The target is S-adenosylmethionine tRNA ribosyltransferase from Xanthomonadales.

Target sequence: MSARTRECLLALLRDNRDAGICPSEAARELAGQLGTEWRDLMRPVRLVAAELAREGRLEIRQDGKRVDILDARGPLRLHYRGW

Starting nanobody binder, numbered sequentially along its chain: QVQLQESGGGLVQAGGSLRLSCAASGRTFSELVLGWYRQAPGKERELVATILPRGRTIYADSVRGRFTIARDNAKNTVYLQMNSLNPEDTAVYYCNADEQLYDDDYWLSYWGQGTQVTVSS

Predicted starting complex, target first:
């Protein structure tokens, strides 16, 4: 699960460098692959996103500004970083 | 509130095509995640296709390459073009719209009443 989630998230980030993605886009993509409900994948996606942010592989933004995931409230954008 | 109304279902021979339409009223479509689901007799409702506000599309593996989802925000309409239909595509097809209310954990879903698609051999 986490390896597939990681691969899905990184692929989406690379394909959407300018606009980024919201976490629900990754959950919906993964749900289409697995045949499961996308809402159930939100927690795994958020956990993997946090790990990738700590690794420097993505940046979390809110209203265009970089934020820490623990401080963020409201809609988030995930942006590719570190390549 | 969003009200969704499907049209375009019907009977078609295997190998044929249909185009489903779903019109929305009540709100502008442009910020909604739109989709099509289907439910065959004795099976659970399953995702067919999703289209995001910015145009990214997502397909179930069983329909990838045969079905195309598109949105027309000016007409508040989402479409599903279904090509190369086979009997296994027989189902009630439901239009869906998802609205983000606050953050990624708070979504409201709207559903149409469904339109029957029947594919005969």
């Amino acid at each position: 699960m986490s390896a597939r989630t990681r691969e899905c998230l990184l692929a989406l980030l690379r394909d959407n460098r300018d606009a980024g993605i919201c976490p629900s886009e990754a959950a919906r993509e993964l749900a289409g692959q697995l045949g499961t409900e996308w809402r159930d994948l939100m927690r795994p996606v958020r956990l993997v996103a946090a790990e990738l942010a700590r690794e420097g592989r993505l940046e979390i933004r809110q209203d265009g500004k970089r934020v820490d995931i623990l401080d963020a409230r409201g809609p988030l954008r995930l942006h590719y970083r570190g390549w | 509130q969003v009200q969704l109304q499907e049209s375009g279902g019907g009977l078609v021979q295997a190998g044929g095509s249909l185009r489903l339409s779903c019109a929305a009223s009540g709100r502008t479509f442009s910020e909604l995640v739109l989709g099509w689901y289907r439910q065959a007799p004795g099976k659970e409702r399953e995702l067919v296709a999703t289209i995001l506000p910015r145009g990214r599309t997502i397909y179930a593996d069983s329909v990838r390459g045969r079905f195309t989802i598109a949105r027309d925000n000016a007409k508040n309409t989402v479409y599903l073009q279904m090509n190369s239909l086979n009997p296994e595509d027989t189902a009630v097809y439901y239009c869906n719209a998802d609205e983000q209310l606050y953050d990624d954990d708070y979504w409201l879903s709207y559903w149409g009443q469904g339109t029957q698609v029947t594919v005969s051999s």

All structures and binding outcomes described here are computed, not measured.

What happens when the binder takes Val33→Tyr/Asp104→Asn? Val33, in CDR1, rests against the target's Arg28. Asp104, in CDR3, touches the target's Pro23 and Met42 and forms a salt bridge with its Arg46.

Result: Predicted binding is stronger, and this variant becomes the parent sequence. Tyr33 stays against Arg28. Asn104 leaves Met42 and Arg46 to lie along the target's Pro23, Pro75 and Leu76, hydrogen bonding to the Leu76 backbone. Binder Asp98 gains a hydrogen bond to target Trp38, and binder Asp105 settles against Arg46. An amide can donate a hydrogen bond where a carboxylate cannot, but either change could explain the gain.

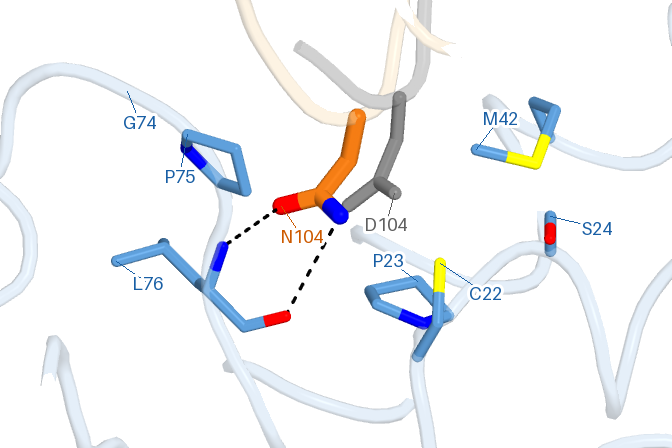
Asp104→Asn near target Pro23, Met42, Pro75 and Leu76, with the old side chain gray, the new one orange and target residues blue. Here and below, any dashes link polar atoms that lie close in one sampled model; the text follows the consensus of the predictions, so the two can differ.

How does Asp105→Ile fare? This CDR3 aspartate lies against the target's Arg46 and pairs with its charge.

Result: Predicted affinity falls, so Asp105 stays. Isoleucine still touches Arg46 but cannot form the salt bridge. Binder Asn104 picks up a hydrogen bond to Arg46 while losing its contact with target Pro75 and its bond to the Leu76 backbone. The charge pair probably helps to position this loop.

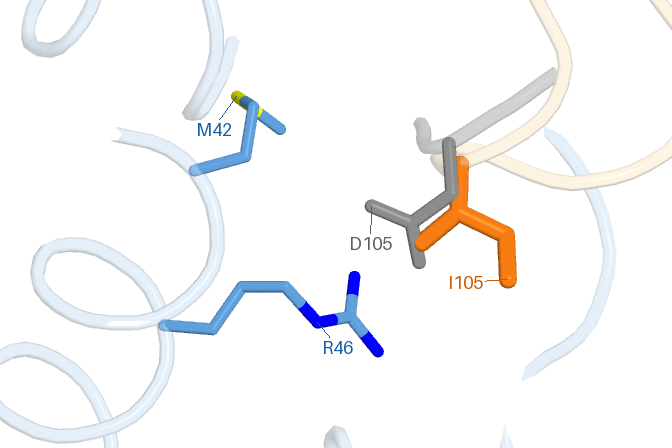
Asp105→Ile beside target Met42 and Arg46.

What does Tyr33→Phe do? Tyrosine leans on the target's Arg28, and the change removes only its hydroxyl.

Result: The modelled interaction gets weaker, and tyrosine is kept. Phe33 still meets Arg28, but binder Asn104 loses its hold on target Pro75 and Leu76. The hydroxyl seems to matter, although the contacts at position 33 do not show why.

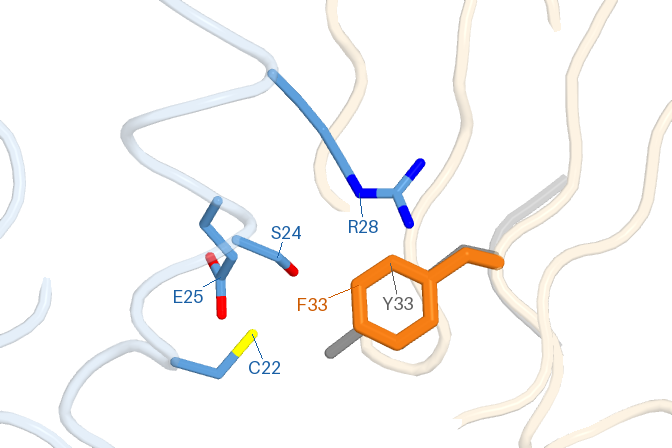
Tyr33→Phe with target Cys22, Ser24, Glu25 and Arg28.

What follows from Leu52→Ile in CDR2? Leucine sits against Glu25 in a target helix, and isoleucine is the same size but branches nearer the backbone.

Result: Predicted affinity rises, and Ile52 joins the parent sequence. It keeps the Glu25 contact, while the binder's framework residue Asp61 gains a backbone-to-backbone hydrogen bond with target Gly32. The different branching may let the binder sit more snugly along the helix.

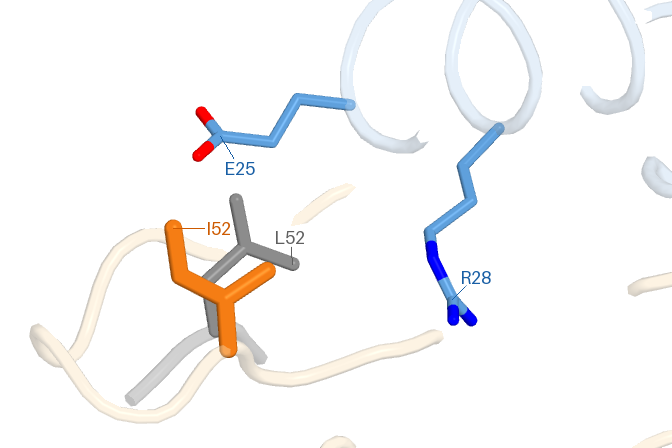
Leu52→Ile next to target Glu25 and Arg28.

How does the binder respond to Tyr33→Lys/Thr50→Lys? Tyr33 presses against the target's Arg28, which Thr50 in CDR2 only grazes.

Result: Predicted binding is much weaker, and neither change is kept. The complex is too uncertain for new contacts to be read. Placing two positive side chains near an arginine plausibly causes repulsion, and losing the aromatic ring may add to the cost.

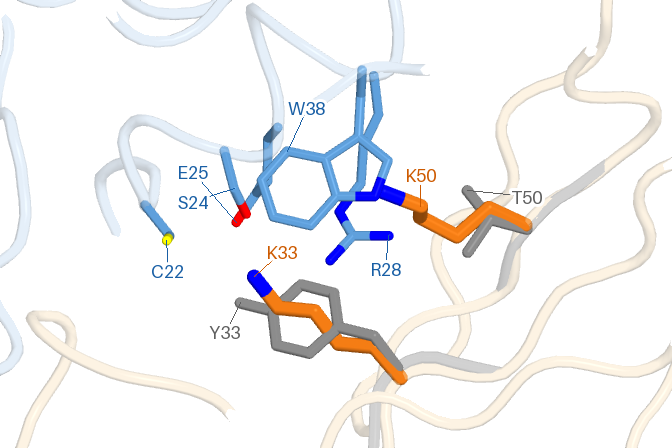
Tyr33→Lys/Thr50→Lys laid onto the parent's pose, near target Glu25, Arg28 and Trp38.

What is the effect of Trp107→Glu/Ser109→Gly in CDR3? Trp107 covers the target's Cys22, Ser24 and Trp38, and Ser109 hydrogen bonds to its Arg39.

Result: The predicted effect is strongly negative, with no reliable placement of the binder, so the parent sequence stands. Glutamate lacks tryptophan's broad ring surface, and glycine has no hydroxyl to offer Arg39. Either loss, or both, could be responsible.

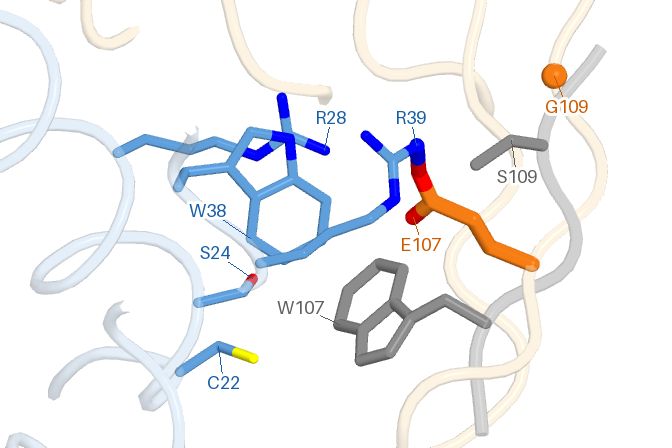
Trp107→Glu/Ser109→Gly with target Cys22, Ser24, Trp38 and Arg39.

What about Tyr33→Lys/Arg54→Phe? Tyr33 contacts the target's Arg28, while Arg54 in CDR2 touches target Ala19 and sits near the like charge of target Arg77.

Result: The modelled interaction gets far weaker, no dependable bound structure emerges, and the variant is dropped. Any relief from removing the charge near Arg77 appears to be outweighed. Lys33 is the likelier culprit, as both variants carrying it fare badly, but it is never tested alone.

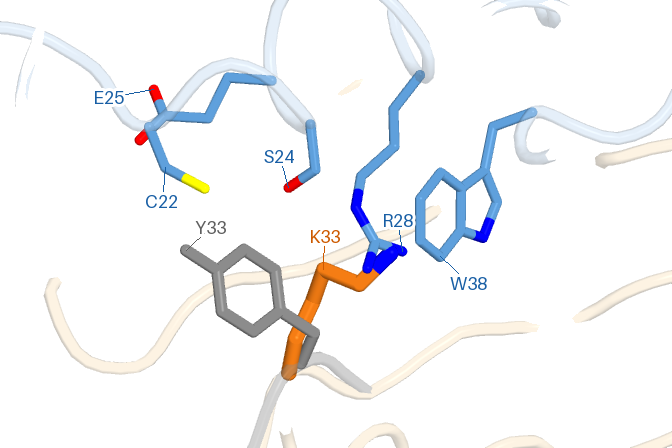
Tyr33→Lys laid onto the parent's pose, near target Ser24, Glu25 and Arg28.

Does Ile58→Leu help or hurt? This CDR2 isoleucine lies across Arg28 and Glu29 on the target helix.

Result: The change is expected to hurt, and Ile58 remains. Leucine reaches the same residues, so the contacts do not explain the difference. Isoleucine's earlier branch may simply fit the helix surface better.

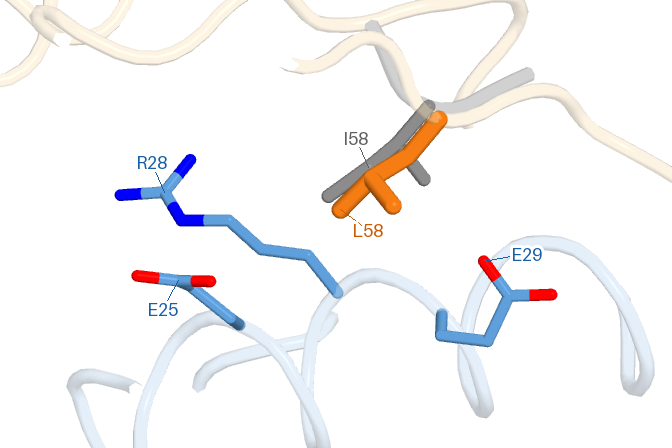
Ile58→Leu beside target Glu25, Arg28 and Glu29.

How does an aromatic ring do at that position, with Ile58→Phe? It replaces the compact side chain resting on the target's Arg28 and Glu29.

Result: Predicted binding is weaker, so isoleucine again stays. Phe58 keeps those contacts and adds target Glu25, and binder Arg56 gains a hydrogen bond to target Asn16, yet binder Trp107 loses target Cys22. Together with the leucine variant, this suggests that shape matters more here than added hydrophobic surface.

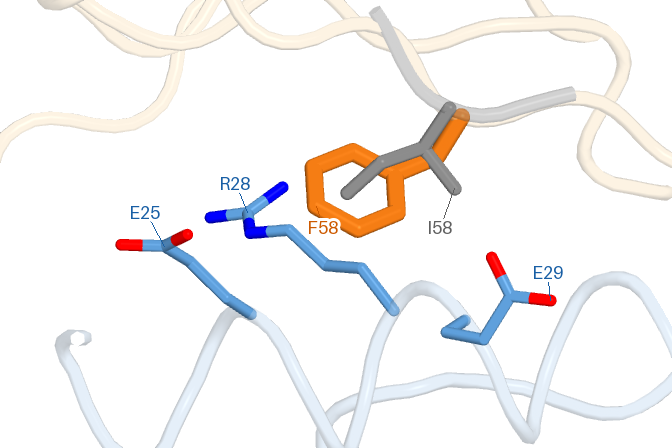
Ile58→Phe beside target Glu25, Arg28 and Glu29.

What comes of Asp103→Gln/Asn104→Met in CDR3? In the current parent sequence, Asp103 brushes the target's Gly74 and Pro75, and Asn104 nestles against its Pro23 and Leu76.

Result: Predicted affinity falls, and both changes are discarded. Gln103 only skims Gly74, while Met104 keeps Leu76 but loses Pro23. Short polar side chains may suit this target loop better than longer ones, though the two effects cannot be separated.

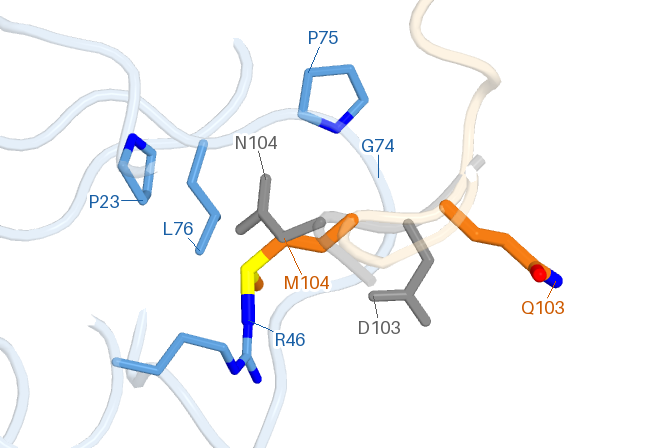
Asp103→Gln/Asn104→Met with target Pro23, Gly74, Pro75 and Leu76.

Where does Asp98→Trp lead? This CDR3 aspartate forms a salt bridge with the target's Arg28 and a hydrogen bond with its Trp38.

Result: Predicted affinity falls sharply, and Asp98 is retained. The variant cannot be placed on the target with confidence. Tryptophan removes the countercharge for Arg28 and probably crowds a site that suits a small acid.

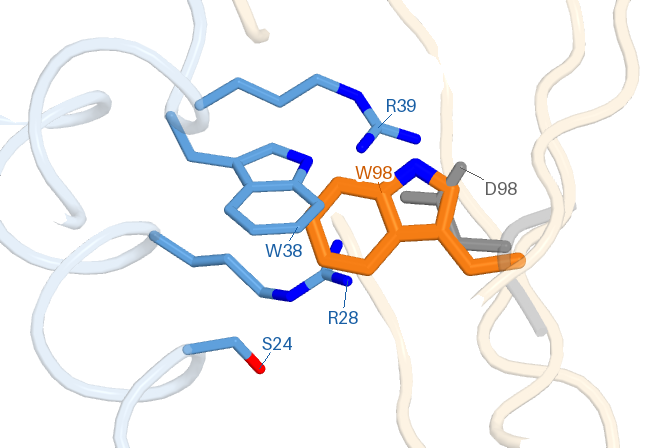
Asp98→Trp laid onto the parent's pose, among target Ser24, Arg28, Trp38 and Arg39.

What happens with Tyr59→Phe? This CDR2 tyrosine makes only glancing contact with the target's Gly32.

Result: Predicted binding is about the same, and the parent sequence is unchanged. Phe59 touches Gly32 just as lightly, which suggests that the hydroxyl contributes little. The hydrogen bond from binder Asp98 to target Trp38 disappears without evident cost.

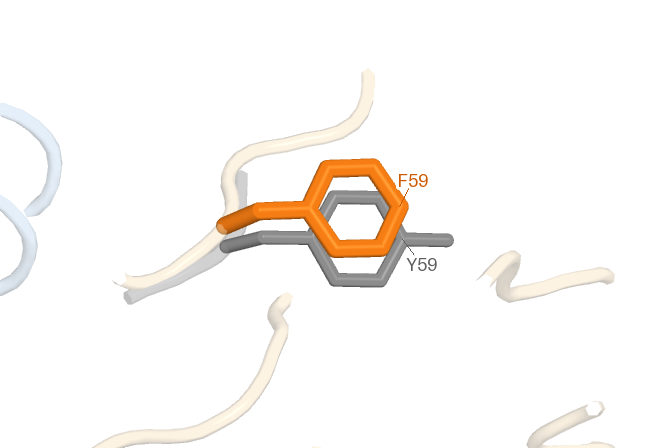
Tyr59→Phe, with no target residue close enough to draw.

How does Tyr59→Phe/Tyr102→Glu/Ser109→Thr compare? Tyr59 grazes target Gly32, the backbone of Tyr102 in CDR3 hydrogen bonds to that of target Gly74, and Ser109 bonds to target Arg39.

Result: The predicted effect is roughly neutral, and none of the changes is adopted. These contacts all persist, although binder Asn104 slips off target Leu76. That makes chemical sense, since a backbone bond can survive a new side chain and threonine preserves serine's hydroxyl.

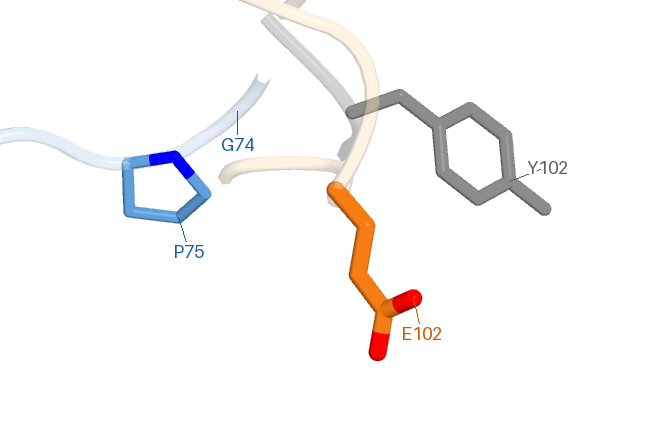
Tyr102→Glu near target Gly74 and Pro75.

What does Gln100→Met/Tyr102→Glu/Tyr106→Asn do in CDR3? Gln100 rests on target Pro75, Tyr102 has its backbone bond to target Gly74, and Tyr106 makes no consistent contact.

Result: The modelled interaction gets stronger, and all three changes enter the parent sequence. Met100 lies on Pro75, Glu102 trades the backbone bond for light contact with Gly74 and Pro75, and Asn106 finds no steady partner. Nonpolar methionine may suit the proline ring better than glutamine does, but no variant isolates that change.

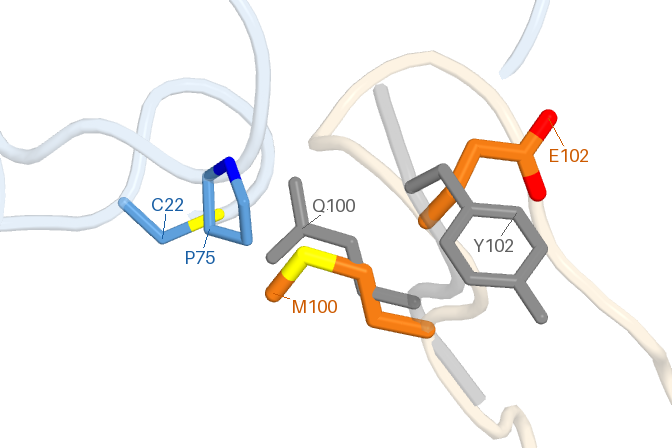
Gln100→Met/Tyr102→Glu with target Cys22 and Pro75.

What if the binder takes Tyr59→Ile? A branched aliphatic side chain replaces the aromatic residue that just reaches the target's Gly32.

Result: Predicted affinity holds about level, and Tyr59 stays. Ile59 has no lasting contact with the target. As with phenylalanine, the position seems too peripheral to matter much.

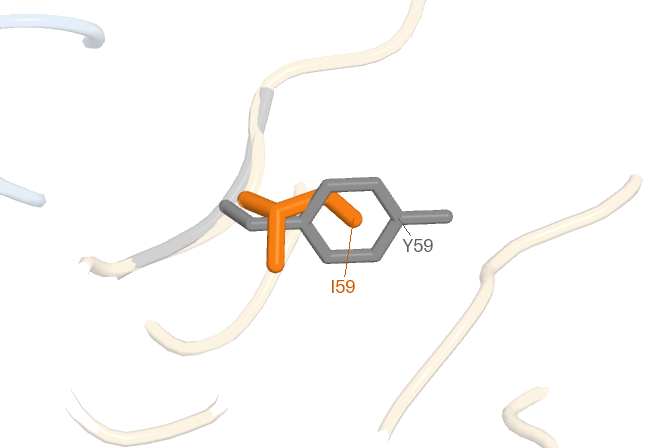
Tyr59→Ile, with no target residue near enough to show.

How does Tyr33→Phe/Ser109→Val turn out? Tyr33 lies against the target's Arg28, and Ser109 hydrogen bonds to its Arg39.

Result: The predicted effect is negative, so the variant is set aside. Phe33 keeps Arg28, and Val109 touches Arg39 without a hydrogen bond. Binder Asp98 gains a salt bridge to Arg39, but framework Tyr37 and Arg45 no longer press on target Glu37, and Tyr37 loses its bond to target Trp38. Phe33 alone was already unfavorable, so valine's share is unclear.

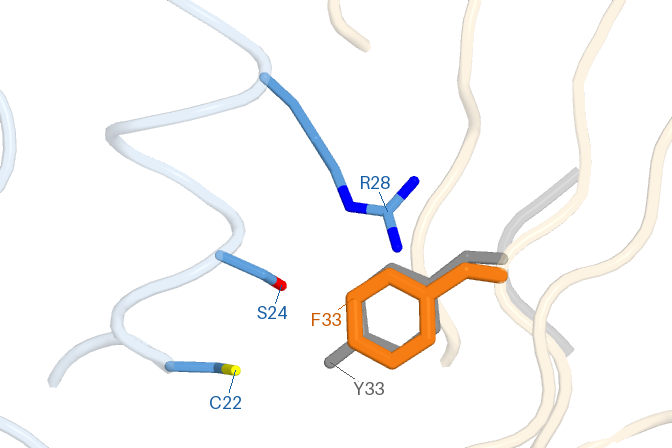
Tyr33→Phe with target Cys22, Ser24 and Arg28.

What is the effect of Tyr33→Arg/Thr50→Trp/Asp103→Gly? Tyr33 contacts target Arg28 closely and Thr50 only faintly, while Asp103 now rests on target Gly74.

Result: Predicted binding is far weaker, with no trustworthy model of the complex, and the parent sequence is kept. Repulsion between Arg33 and the target's Arg28, crowding by Trp50 and a looser loop at Gly103 could each contribute.

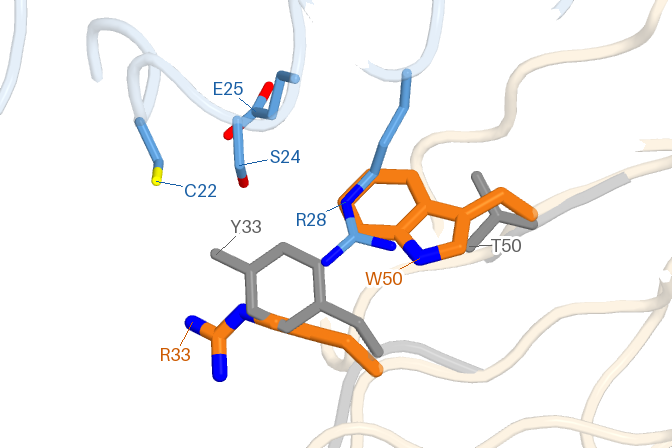
Tyr33→Arg/Thr50→Trp laid onto the parent's pose, near target Ser24, Glu25 and Arg28.

The best design overall carries Val33→Tyr/Leu52→Ile/Gln100→Met/Tyr102→Glu/Asp104→Asn/Tyr106→Asn. Its predicted binding is far stronger than the starting binder's, and its interface is modelled with confidence.

Final sequence: QVQLQESGGGLVQAGGSLRLSCAASGRTFSELYLGWYRQAPGKERELVATIIPRGRTIYADSVRGRFTIARDNAKNTVYLQMNSLNPEDTAVYYCNADEMLEDNDNWLSYWGQGTQVTVSS

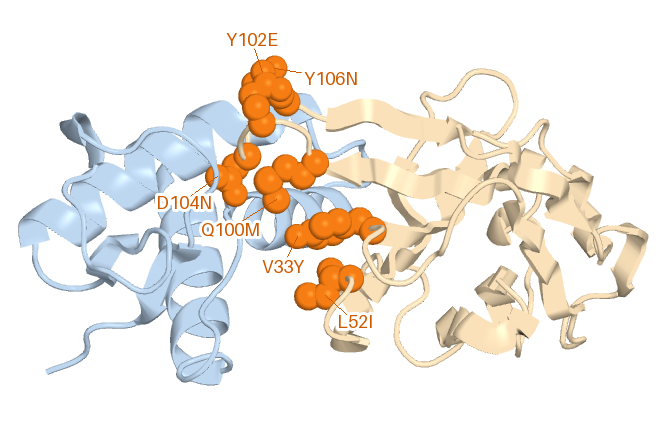
The whole final complex, with the target pale blue, the binder pale orange and side chains that differ from the start as orange spheres.

The predictions favor a binder built around the target's Arg28 and its helix. That means tyrosine at binder position 33, hydroxyl included, aspartate at 98 to pair with the arginine, and isoleucine at 52 and 58 against target Glu25, Arg28 and Glu29. The framework extends this surface, with binder Arg45 and Arg64 forming salt bridges to target Glu37 and Glu29, respectively.

In CDR3, they favor aspartate at 105 facing target Arg46. Evidence from combined changes also supports tryptophan at 107 against target Trp38, a small hydroxyl side chain at 109 for target Arg39, and methionine at 100 with asparagine at 104 along the target's Pro75 loop. Binder position 59 tolerates both replacements tried.

The predictions argue against positive charge near target Arg28, a bulky ring at binder position 98, leucine or phenylalanine at 58, and giving up the salt bridge at 105. Large side chains at 50 are also suspect, though they appear only alongside other changes.